Q: What is the starting design, and how does it sit on its target? The target is Arabidopsis thaliana PAP11, probable plastid-lipid-associated protein 11.

Target sequence: CSIFANPAQRAKRKLLELISEEDRGLRTQKDPKKRDEIVNAIESMTVIGRSSITTDDSLSATWRLLWTTEKEQLFIIEKAGLFGTTAGDVLQVIDVNKRILNNVITFPPDGVFFVRSDIDIASPQRVNFRFNSAVLRGKNWELPLPPFGKGWFENVYMDGEIRVAKDIRGDYLIVDRAPYNWTESFV

Starting antibody Fv: VH: QVQLQESGPGLVKPSQTLSLTCTVSGYTFTSYYIHWVRQAPGQGLEWMGSINPSGGSTSYNQKFKDRLTISKDTSKNQVVLTMTNMDPVDTATYYCARDSGYSLFYYGMDVWGHGTLVTVSS VL: DIVMTQTPLSLPVTPGEPASISCRASQSVSSYLAWYQQKPGQAPRLLIYDASNRATGIPPRFSGSGYGTDFTLTINNIESEDAAYYFCQQYDNWPYTFGEGTKVEIK

This is the structural model for those sequences.
């Protein structure tokens, strides 16, 4: 109930409501007014999170995509049907102590596109990453893909439930903590 | 052939709104981010902002945040820069540039338009 | 804003000889640095990204090096067509910022 929420909790709930029907960002691509509302709400979260450390051990989690502006992820999600499948959960699996980040796009029941990265903590809110390898995997097969590139993102807000990030290209990412742990074991 | 071309007024009066259009050709419009960069006469380059034309996501130099809008028109292969409350110090050549990044990576601005000079004076 | 300081601001060169341009960032930018060439009346041209990687179509006489705060663009075997302004650009933090430029001119 919002009548007992502090200003930070009200800003967070507004952001989550704004993105809730946006199909992880696919609908937002077609609605610049909605995008501007979401970006303004993200700026409120940035102010709230300005002095926090968002790169400590609490960053280690399986994070599940709620909303993004990143065109490559949205293309894969939108076009999964052309390849006879549907994109499931889209994940970032981070372990700060092991210095890893894995980007995962699931294609139920058995498919996964999976990118392994090394990370390092650049500042209290910034993470550098470098892609090591990529894999497209099905039930009984796996196709390795060449690794490429590096970049960074800043977690401008993080709490026990969500994380809001902005990256080197100026794209936004909003994720929540998944109620499960994802591992790269073959399934 | 990949080309970017800026168009718009060469002269704007103080306090008026500038609107510049970047028209692209020779590639799939939604595949590459577009940046706006300006250069005052005899001066260096200043990054103004960028847009992801696939979804319209933008990033702005905070110096311009209150008066700069970058938008797109996918049907016309265009990115539009709108800047309100122009001042003589905004006199510059304005460039649009394509970002050749792949995935989350930035590989620099690999294709630039020819630029358009905008003079702000009475 | 991260300030990018280039030295020298003017660099007379002799064809066939090497030349170097320095770019210093006011704080570490890791390897997130690009170099551009701009001839008079023309738009900039990307030379180097990620501090040391040549962009497509850039001759091997251009090379970049450095990490953190100190970066160098080296032009080996200067040709007359290399007379231009050269700018570094950091993309470690918003806003992206450029150096003031170095004018390379043939003596």
């Amino acid at each position: 109930c919002s009548i007992f929420a502090n200003p930070a909790q009200r800003a967070k709930r507004k952001l989550l409501e704004l993105i809730s029907e946006e199909d992880r960002g696919l609908r937002t691509q077609k609605d610049p007014k909605k995008r501007d509302e979401i970006v303004n709400a993200i700026e409120s979260m940035t102010v709230i999170g300005r002095s926090s450390i968002t790169t400590d051990d609490s960053l280690s989690a399986t994070w599940r995509l709620l909303w993004t502006t990143e065109k490559e992820q949205l293309f894969i999600i939108e076009k999964a049907g052309l390849f006879g499948t549907t994109a499931g959960d889209v994940l970032q699996v981070i372990d700060v102590n092991k210095r890893i980040l894995n980007n995962v796009i699931t294609f139920p029941p058995d498919g996964v596109f999976f990118v392994r990265s090394d990370i390092d903590i650049a500042s209290p809110q910034r993470v550098n990453f470098r892609f090591n390898s990529a894999v497209l995997r099905g039930k009984n097969w796996e196709l390795p893909l060449p690794p490429f590139g590096k970049g960074w993102f800043e977690n401008v807000y993080m709490d026990g439930e969500i994380r809001v990030a902005k990256d080197i290209r100026g794209d936004y990412l909003i994720v929540d903590r998944a109620p499960y742990n994802w591992t790269e074991s073959f399934v | 052939q990949v080309q970017l071309q800026e168009s718009g007024p060469g002269l704007v009066k103080p306090s008026q709104t500038l609107s510049l259009t970047c028209t692209v050709s020779g590639y799939t419009f939604t595949s590459y981010y577009i940046h706006w960069v300006r250069q005052a006469p005899g001066q260096g380059l200043e990054w103004m902002g960028s847009i992801n034309p696939s979804g319209g996501s933008t990033s702005y130099n905070q110096k311009f945040k209150d008066r700069l809008t970058i938008s797109k028109d996918t049907s016309k292969n265009q990115v539009v820069l709108t800047m309100t409350n122009m001042d003589p110090v905004d006199t510059a050549t304005y460039y649009c540039a394509r970002d050749s990044g792949y995935s989350l990576f930035y590989y620099g601005m690999d294709v630039w338009g020819h630029g358009t000079l905008v003079t702000v004076s009475s | 804003d991260i300030v990018m300081t280039q030295t020298p601001l003017s660099l007379p060169v002799t064809p066939g000889e090497p030349a170097s341009i320095s770019c210093r960032a006011s704080q570490s930018v890791s390897s997130y640095l690009a170099w551009y060439q701009q001839k008079p009346g023309q738009a900039p041209r990307l030379l180097i990204y990620d501090a040391s990687n040549r962009a497509t179509g850039i001759p091997p006489r251009f090379s970049g090096s450095g990490y953190g705060t100190d970066f160098t663009l080296t032009i080996n075997n200067i040709e007359s067509e290399d007379a231009a302004y050269y700018f570094c650009q950091q993309y470690d933090n918003w806003p992206y910022t450029f150096g003031e430029g170095t004018k390379v001119e043939i003596k």

A: It has no reliable placement on PAP11. None of these binders was made or assayed; all structures and binding effects are predictions. Numbering is sequential along each chain, not by an antibody scheme, and each candidate is compared with the parent, the best design so far.

Q: What comes of heavy-chain S57Y in CDR-H2 with S103D in CDR-H3?

A: Predicted binding is just as poor. Adding a ring and a negative charge leaves the antibody unsettled, so the parent stays.

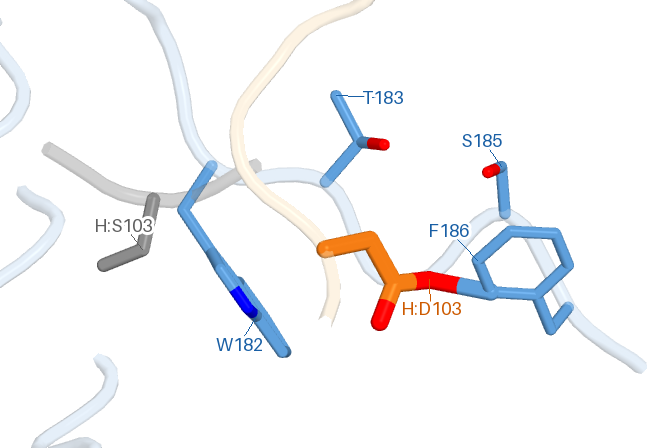
Heavy-chain S103D near target Trp182 and Phe186, with the old binder overlaid on the new pose (old side chain gray, new orange, target blue). The close-ups each come from a single predicted structure, whose polar contacts are dashed; the text goes by what most predictions agree on, which may be fewer bonds.

Q: And heavy-chain S103N alone?

A: There is no predicted gain. A somewhat longer polar side chain still yields no dependable pose.

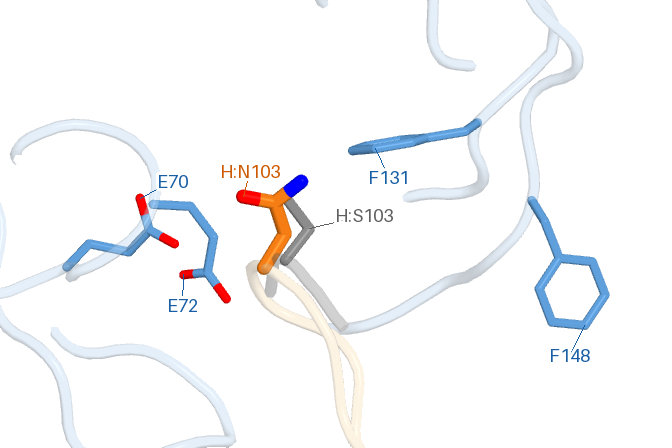
Heavy-chain S103N with target Glu70, Glu72 and Phe148.

Q: What about light-chain D92W and Y96W in CDR-L3?

A: This is an equally poor predicted binder. Two large rings in this loop fail to settle it.

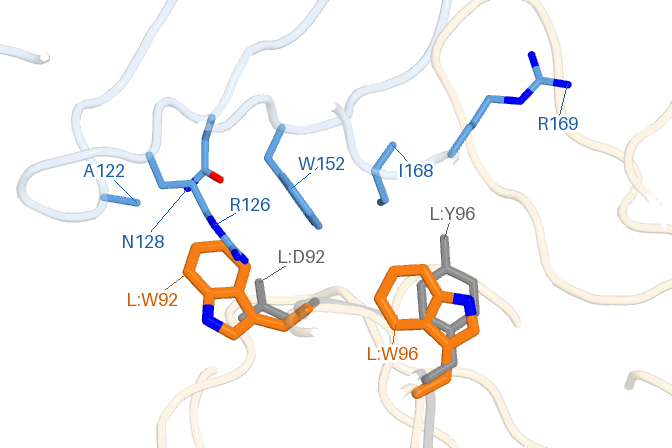
Light-chain D92W and Y96W with target Arg126, Trp152 and Ile168.

Q: Heavy-chain S31Y in CDR-H1 with L104R in CDR-H3?

A: Predicted binding stays poor. With a new ring and a positive charge, the placement remains too uncertain to interpret.

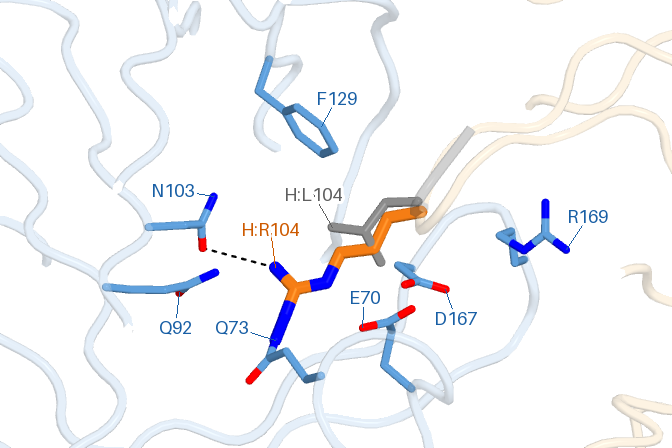
Heavy-chain L104R with target Glu70, Phe129 and Asp167.

Q: How does heavy-chain S103Y fare?

A: The prediction is no better. Tyrosine alone does not establish a pose, and the starting design remains the parent.

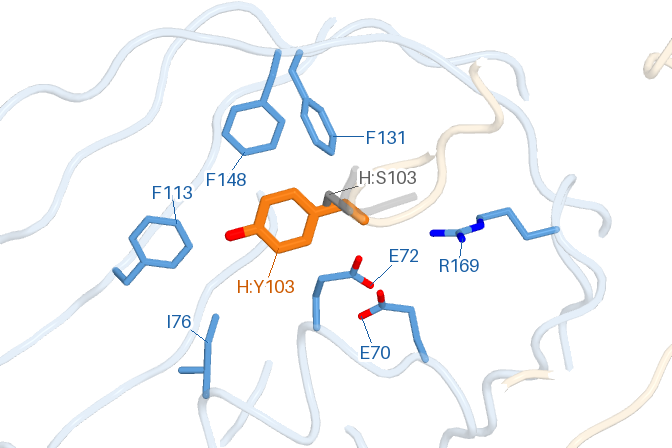
Heavy-chain S103Y with target Glu72, Ile76 and Phe113.

Q: And heavy-chain S57Y with S103W?

A: Predicted affinity increases greatly, and this becomes the parent. A defined pose appears, with heavy-chain Tyr57 against target Arg35, Val39, Trp67 and Thr69. Heavy-chain Trp103 lies among target Glu70, Glu72, Gln73, Ile76, Phe113 and Phe148, its backbone hydrogen-bonded to Glu72 and Arg169.

Both rings plausibly bury surface that serine cannot reach. Tyr57 was insufficient alongside Asp103, and S103W is not tested alone, so the credit belongs to the pair.

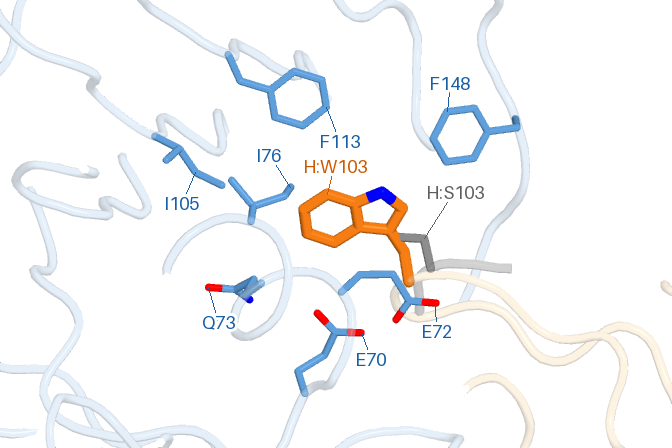
Heavy-chain S103W with target Glu72, Ile76, Phe113 and Phe148.

Q: What follows from heavy-chain Y33E in CDR-H1 and G56Y in CDR-H2, plus light-chain W94Y in CDR-L3?

A: A large predicted loss, so the parent stays. The pose becomes uncertain again. In the parent, heavy-chain Tyr33 rests against target Lys71 and Arg169 and hydrogen-bonds to Asp171. The heavy-chain Gly56 backbone bonds to target Arg35, and light-chain Trp94 covers target Arg169 and Gly170.

Glutamate might repel Asp171, and tyrosine might not fit where glycine does, but no edit is isolated.

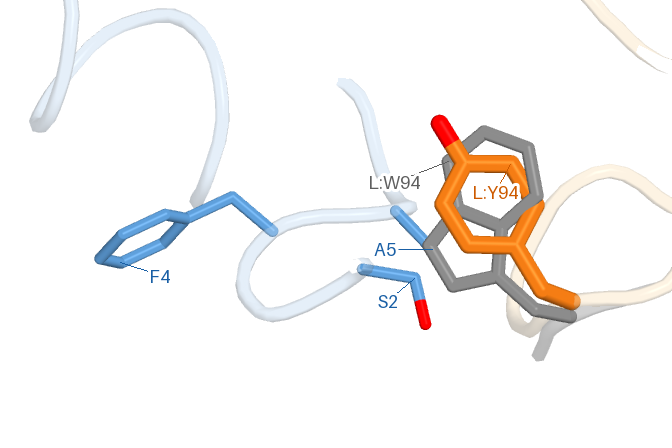
Light-chain W94Y near target Ser2, Phe4 and Ala5, with the old binder overlaid on the new pose.

Q: What about heavy-chain S31D with light-chain Y32W in CDR-L1?

A: Predicted affinity decreases sharply, and the candidate is dropped. The parent's heavy-chain Ser31 backbone bonds to target Lys71. Its light-chain Tyr32 hydrogen-bonds to target Asn128 and the Gly151 backbone while touching Trp152 and Ile168. Losing that hydroxyl could matter, but the candidate has no reliable pose to reveal the cause.

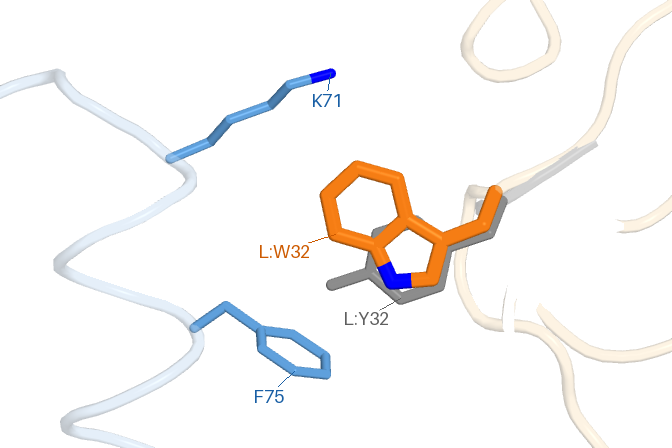
Light-chain Y32W near target Lys71 and Phe75, with the old binder overlaid on the new pose.

Q: And heavy-chain L104F?

A: It gives a slight predicted gain and is carried forward. Leucine touches target Phe129 and Asp167; phenylalanine meets Glu70, Phe129 and Phe131. A ring may suit those aromatic neighbours a little better.

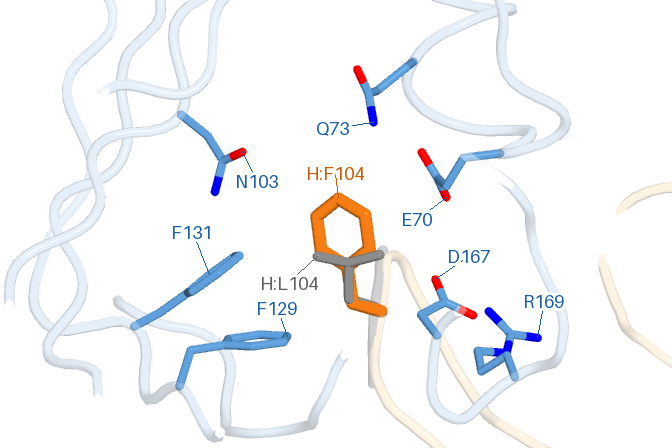
Heavy-chain L104F with target Glu70, Phe129 and Phe131.

Q: What happens with heavy-chain Y102S and W103Y in CDR-H3, plus light-chain S30D and S31D in CDR-L1 and D92N in CDR-L3?

A: Predicted affinity increases slightly, and all five enter the parent. Light-chain Asp30 gains a hydrogen bond to target Asn128, and light-chain Asp31 turns a hydrogen bond with target Lys150 into a salt bridge. Light-chain Asn92 makes the opposite trade with target Arg126 and loses a backbone bond to Trp152.

Heavy-chain Ser102 only grazes target Glu72, and heavy-chain Tyr103 gives up target Gln73, Ile76 and Phe113. CDR-H3 also loses a salt bridge and backbone bonds to target Arg169. The CDR-L1 gains may offset these losses.

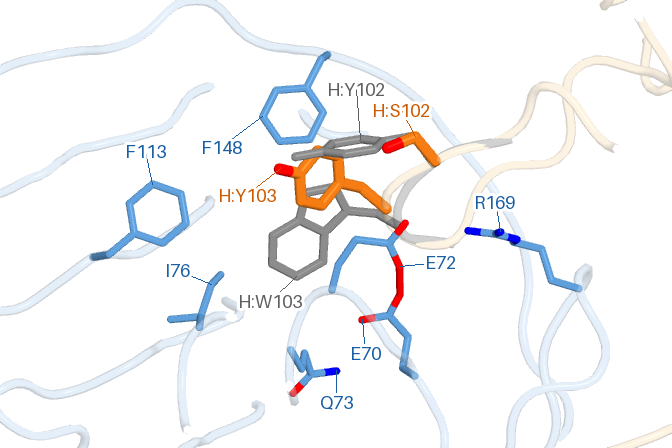
Heavy-chain W103Y and Y102S with target Glu72, Ile76 and Arg169.

Q: Heavy-chain S102H, F104L and Y107S, all in CDR-H3?

A: This is a slightly poorer predicted binder and is not kept. His102 reaches target Phe148, Leu104 trades target Gln73 for Phe131, and Ser107 loses a faint touch on target Gly149. Removing two rings may cost more than histidine adds.

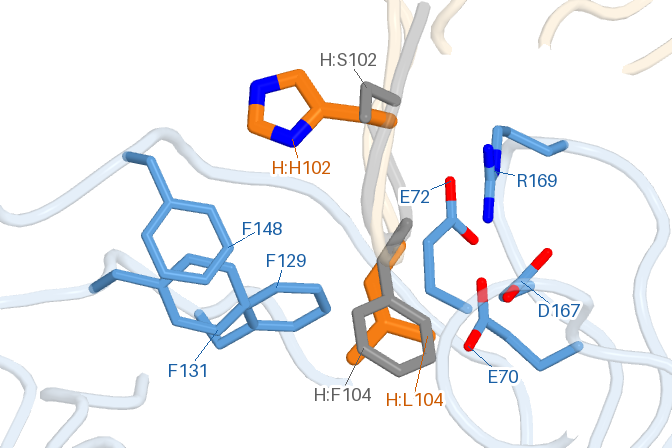
Heavy-chain F104L and S102H with target Phe129, Phe131 and Phe148.

Q: How about heavy-chain S102D, Y103W and F104L?

A: Predicted affinity is about unchanged, so the parent stays. Trp103 adds target Ile76 and Phe148, while Leu104 exchanges target Glu70, Gln73 and Phe129 for Phe131 alone. Heavy-chain Asp102 hardly engages. Gains and losses may cancel.

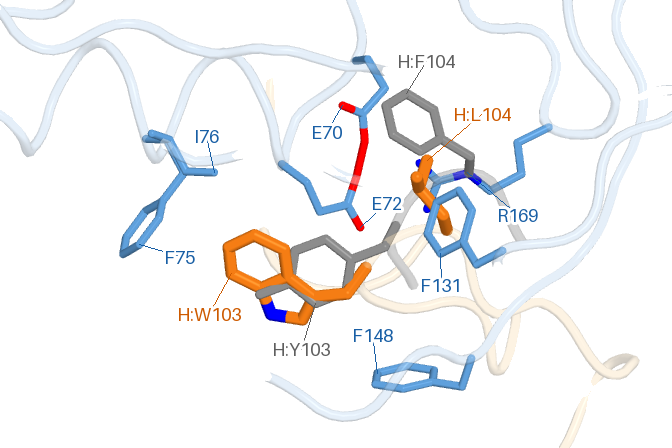
Heavy-chain Y103W and F104L with target Ile76, Phe131 and Phe148.

Q: And heavy-chain S59N in CDR-H2, with S102D and F104L?

A: The prediction is again level, and nothing is carried forward. Asn59 hydrogen-bonds to target Lys166, and heavy-chain Lys65 gains a salt bridge to target Glu43. Possibly offsetting this, Asp102 sits near the like charge of target Glu72, heavy-chain Tyr103 lets go of that glutamate, and Leu104 keeps only target Glu70.

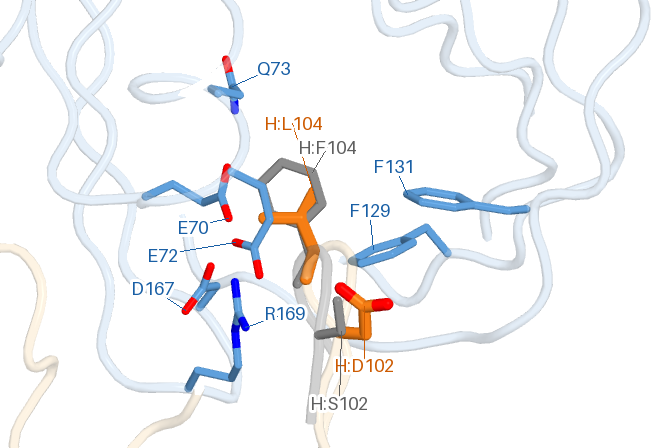
Heavy-chain F104L and S102D with target Glu70, Glu72 and Phe129.

Q: What does heavy-chain S50I in CDR-H2 do with F104L?

A: It makes a comparable predicted binder, leaving the parent in place. Ile50 just brushes target Arg169, and Leu104 touches target Phe129 and Asp167 but loses Glu70 and Gln73. New hydrogen bonds elsewhere, to target Lys166 and Arg169, may compensate.

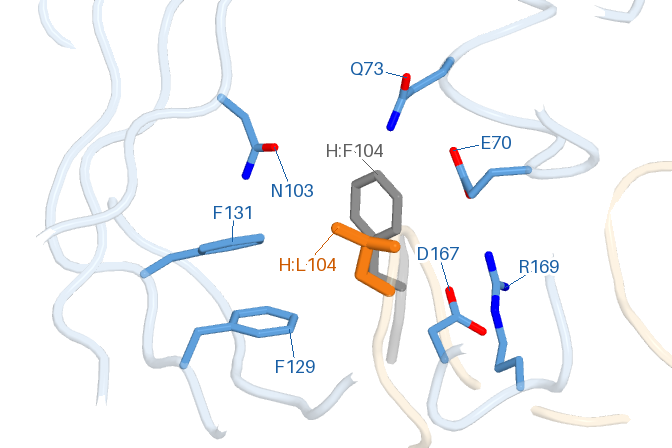
Heavy-chain F104L with target Gln73, Phe129 and Asp167.

Q: Heavy-chain S31D and Y103W with light-chain Y32W?

A: This is a better predicted binder and becomes the parent. Heavy-chain Trp103 adds target Ile76 and Phe148, while heavy-chain Asp31 keeps the backbone bond to target Lys71. Light-chain Trp32 gives up a hydrogen bond but spreads over target Asn128 and Lys150 as well as Gly151, Trp152 and Ile168.

Broader ring packing may explain the gain. S31D and Y32W together unsettled an earlier parent, so their effect appears to depend on the surrounding sequence.

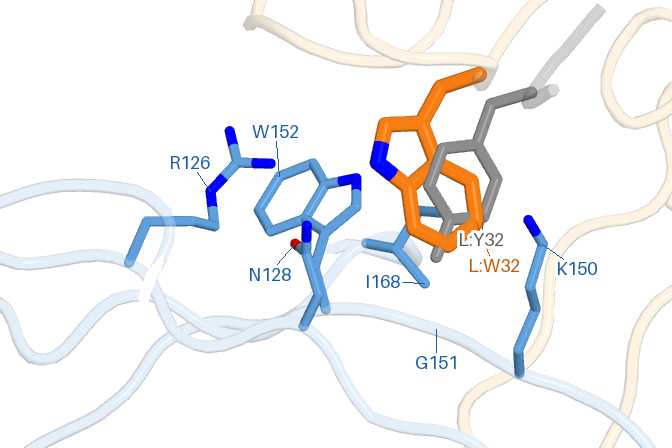
Light-chain Y32W with target Asn128, Lys150, Trp152 and Ile168.

Q: What about heavy-chain F105Y in CDR-H3 with light-chain D50Q in CDR-L2?

A: Predicted affinity decreases, and neither is kept. Heavy-chain Tyr105 retains target Phe148 and Gly149 but loses Phe129, Phe131 and Lys150. Heavy-chain Phe104 shifts from target Glu70, Gln73 and Phe129 toward Val115, Phe148 and Lys150. Light-chain Gln50 still touches target Lys150, without a complementary charge. Either a poorly accommodated hydroxyl or the lost charge could be responsible.

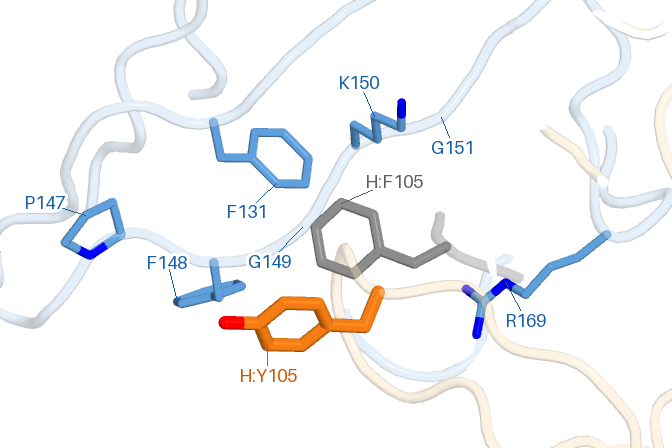
Heavy-chain F105Y with target Phe131, Phe148 and Lys150.

Q: And heavy-chain W103Y and F104L with light-chain W32Y?

A: The result is a predicted loss, so the parent stands. Heavy-chain Tyr103 finds new contacts, including a hydrogen bond to target Asn103, but leaves target Ile76 and Phe148. Heavy-chain Leu104 touches only target Phe129 and Asp167. Light-chain Tyr32 hydrogen-bonds to target Asn128 and the Gly151 backbone. The added bonds apparently do not make up for smaller side chains.

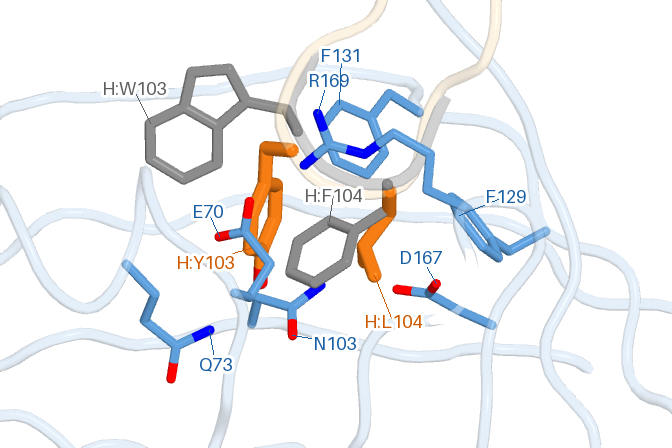
Heavy-chain W103Y and F104L with target Glu70, Asn103 and Phe129.

Q: Which design is best overall?

A: The candidate that adds heavy-chain S31D and Y103W and light-chain Y32W. It is a far better predicted binder than the start, with a confidently modelled interface. Altogether it carries heavy-chain S31D, S57Y, Y102S, S103W and L104F, and light-chain S30D, S31D, Y32W and D92N.

Its sequence: VH: QVQLQESGPGLVKPSQTLSLTCTVSGYTFTDYYIHWVRQAPGQGLEWMGSINPSGGYTSYNQKFKDRLTISKDTSKNQVVLTMTNMDPVDTATYYCARDSGSWFFYYGMDVWGHGTLVTVSS VL: DIVMTQTPLSLPVTPGEPASISCRASQSVDDWLAWYQQKPGQAPRLLIYDASNRATGIPPRFSGSGYGTDFTLTINNIESEDAAYYFCQQYNNWPYTFGEGTKVEIK

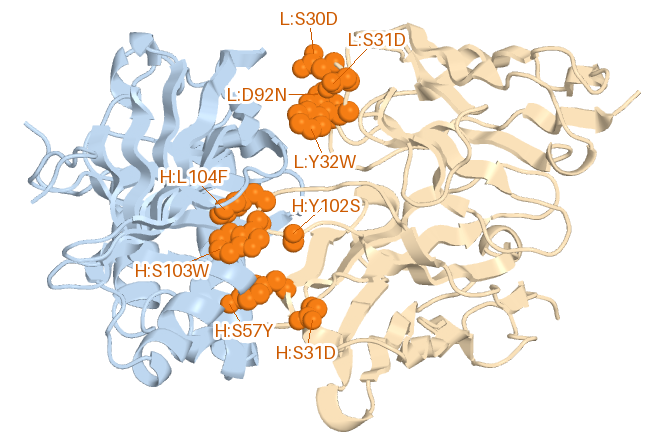
The whole final complex, with the target pale blue, the binder pale orange and side chains that differ from the start as orange spheres.

Q: What does this target want from a binder?

A: The predictions favor aromatic packing, above all the pairing of heavy-chain Tyr57, against target Val39 and Trp67, with heavy-chain Trp103, against target Ile76 and Phe148. Tyrosine at 103 is tolerated in some combinations. Heavy-chain Phe104 and Phe105 cover target Phe129 and Phe131, with leucine only slightly behind at 104.

On the light chain, they favor Trp32 over target Trp152 and Ile168, though only in the later sequence context. That context includes light-chain Asp30 and Asp31, facing target Asn128 and Lys150.

They argue against disturbing heavy-chain Tyr33, Gly56 and Phe105 or light-chain Asp50 and Trp94, although those were changed only in groups. They also disfavor shrinking the large rings together, even when new hydrogen bonds form.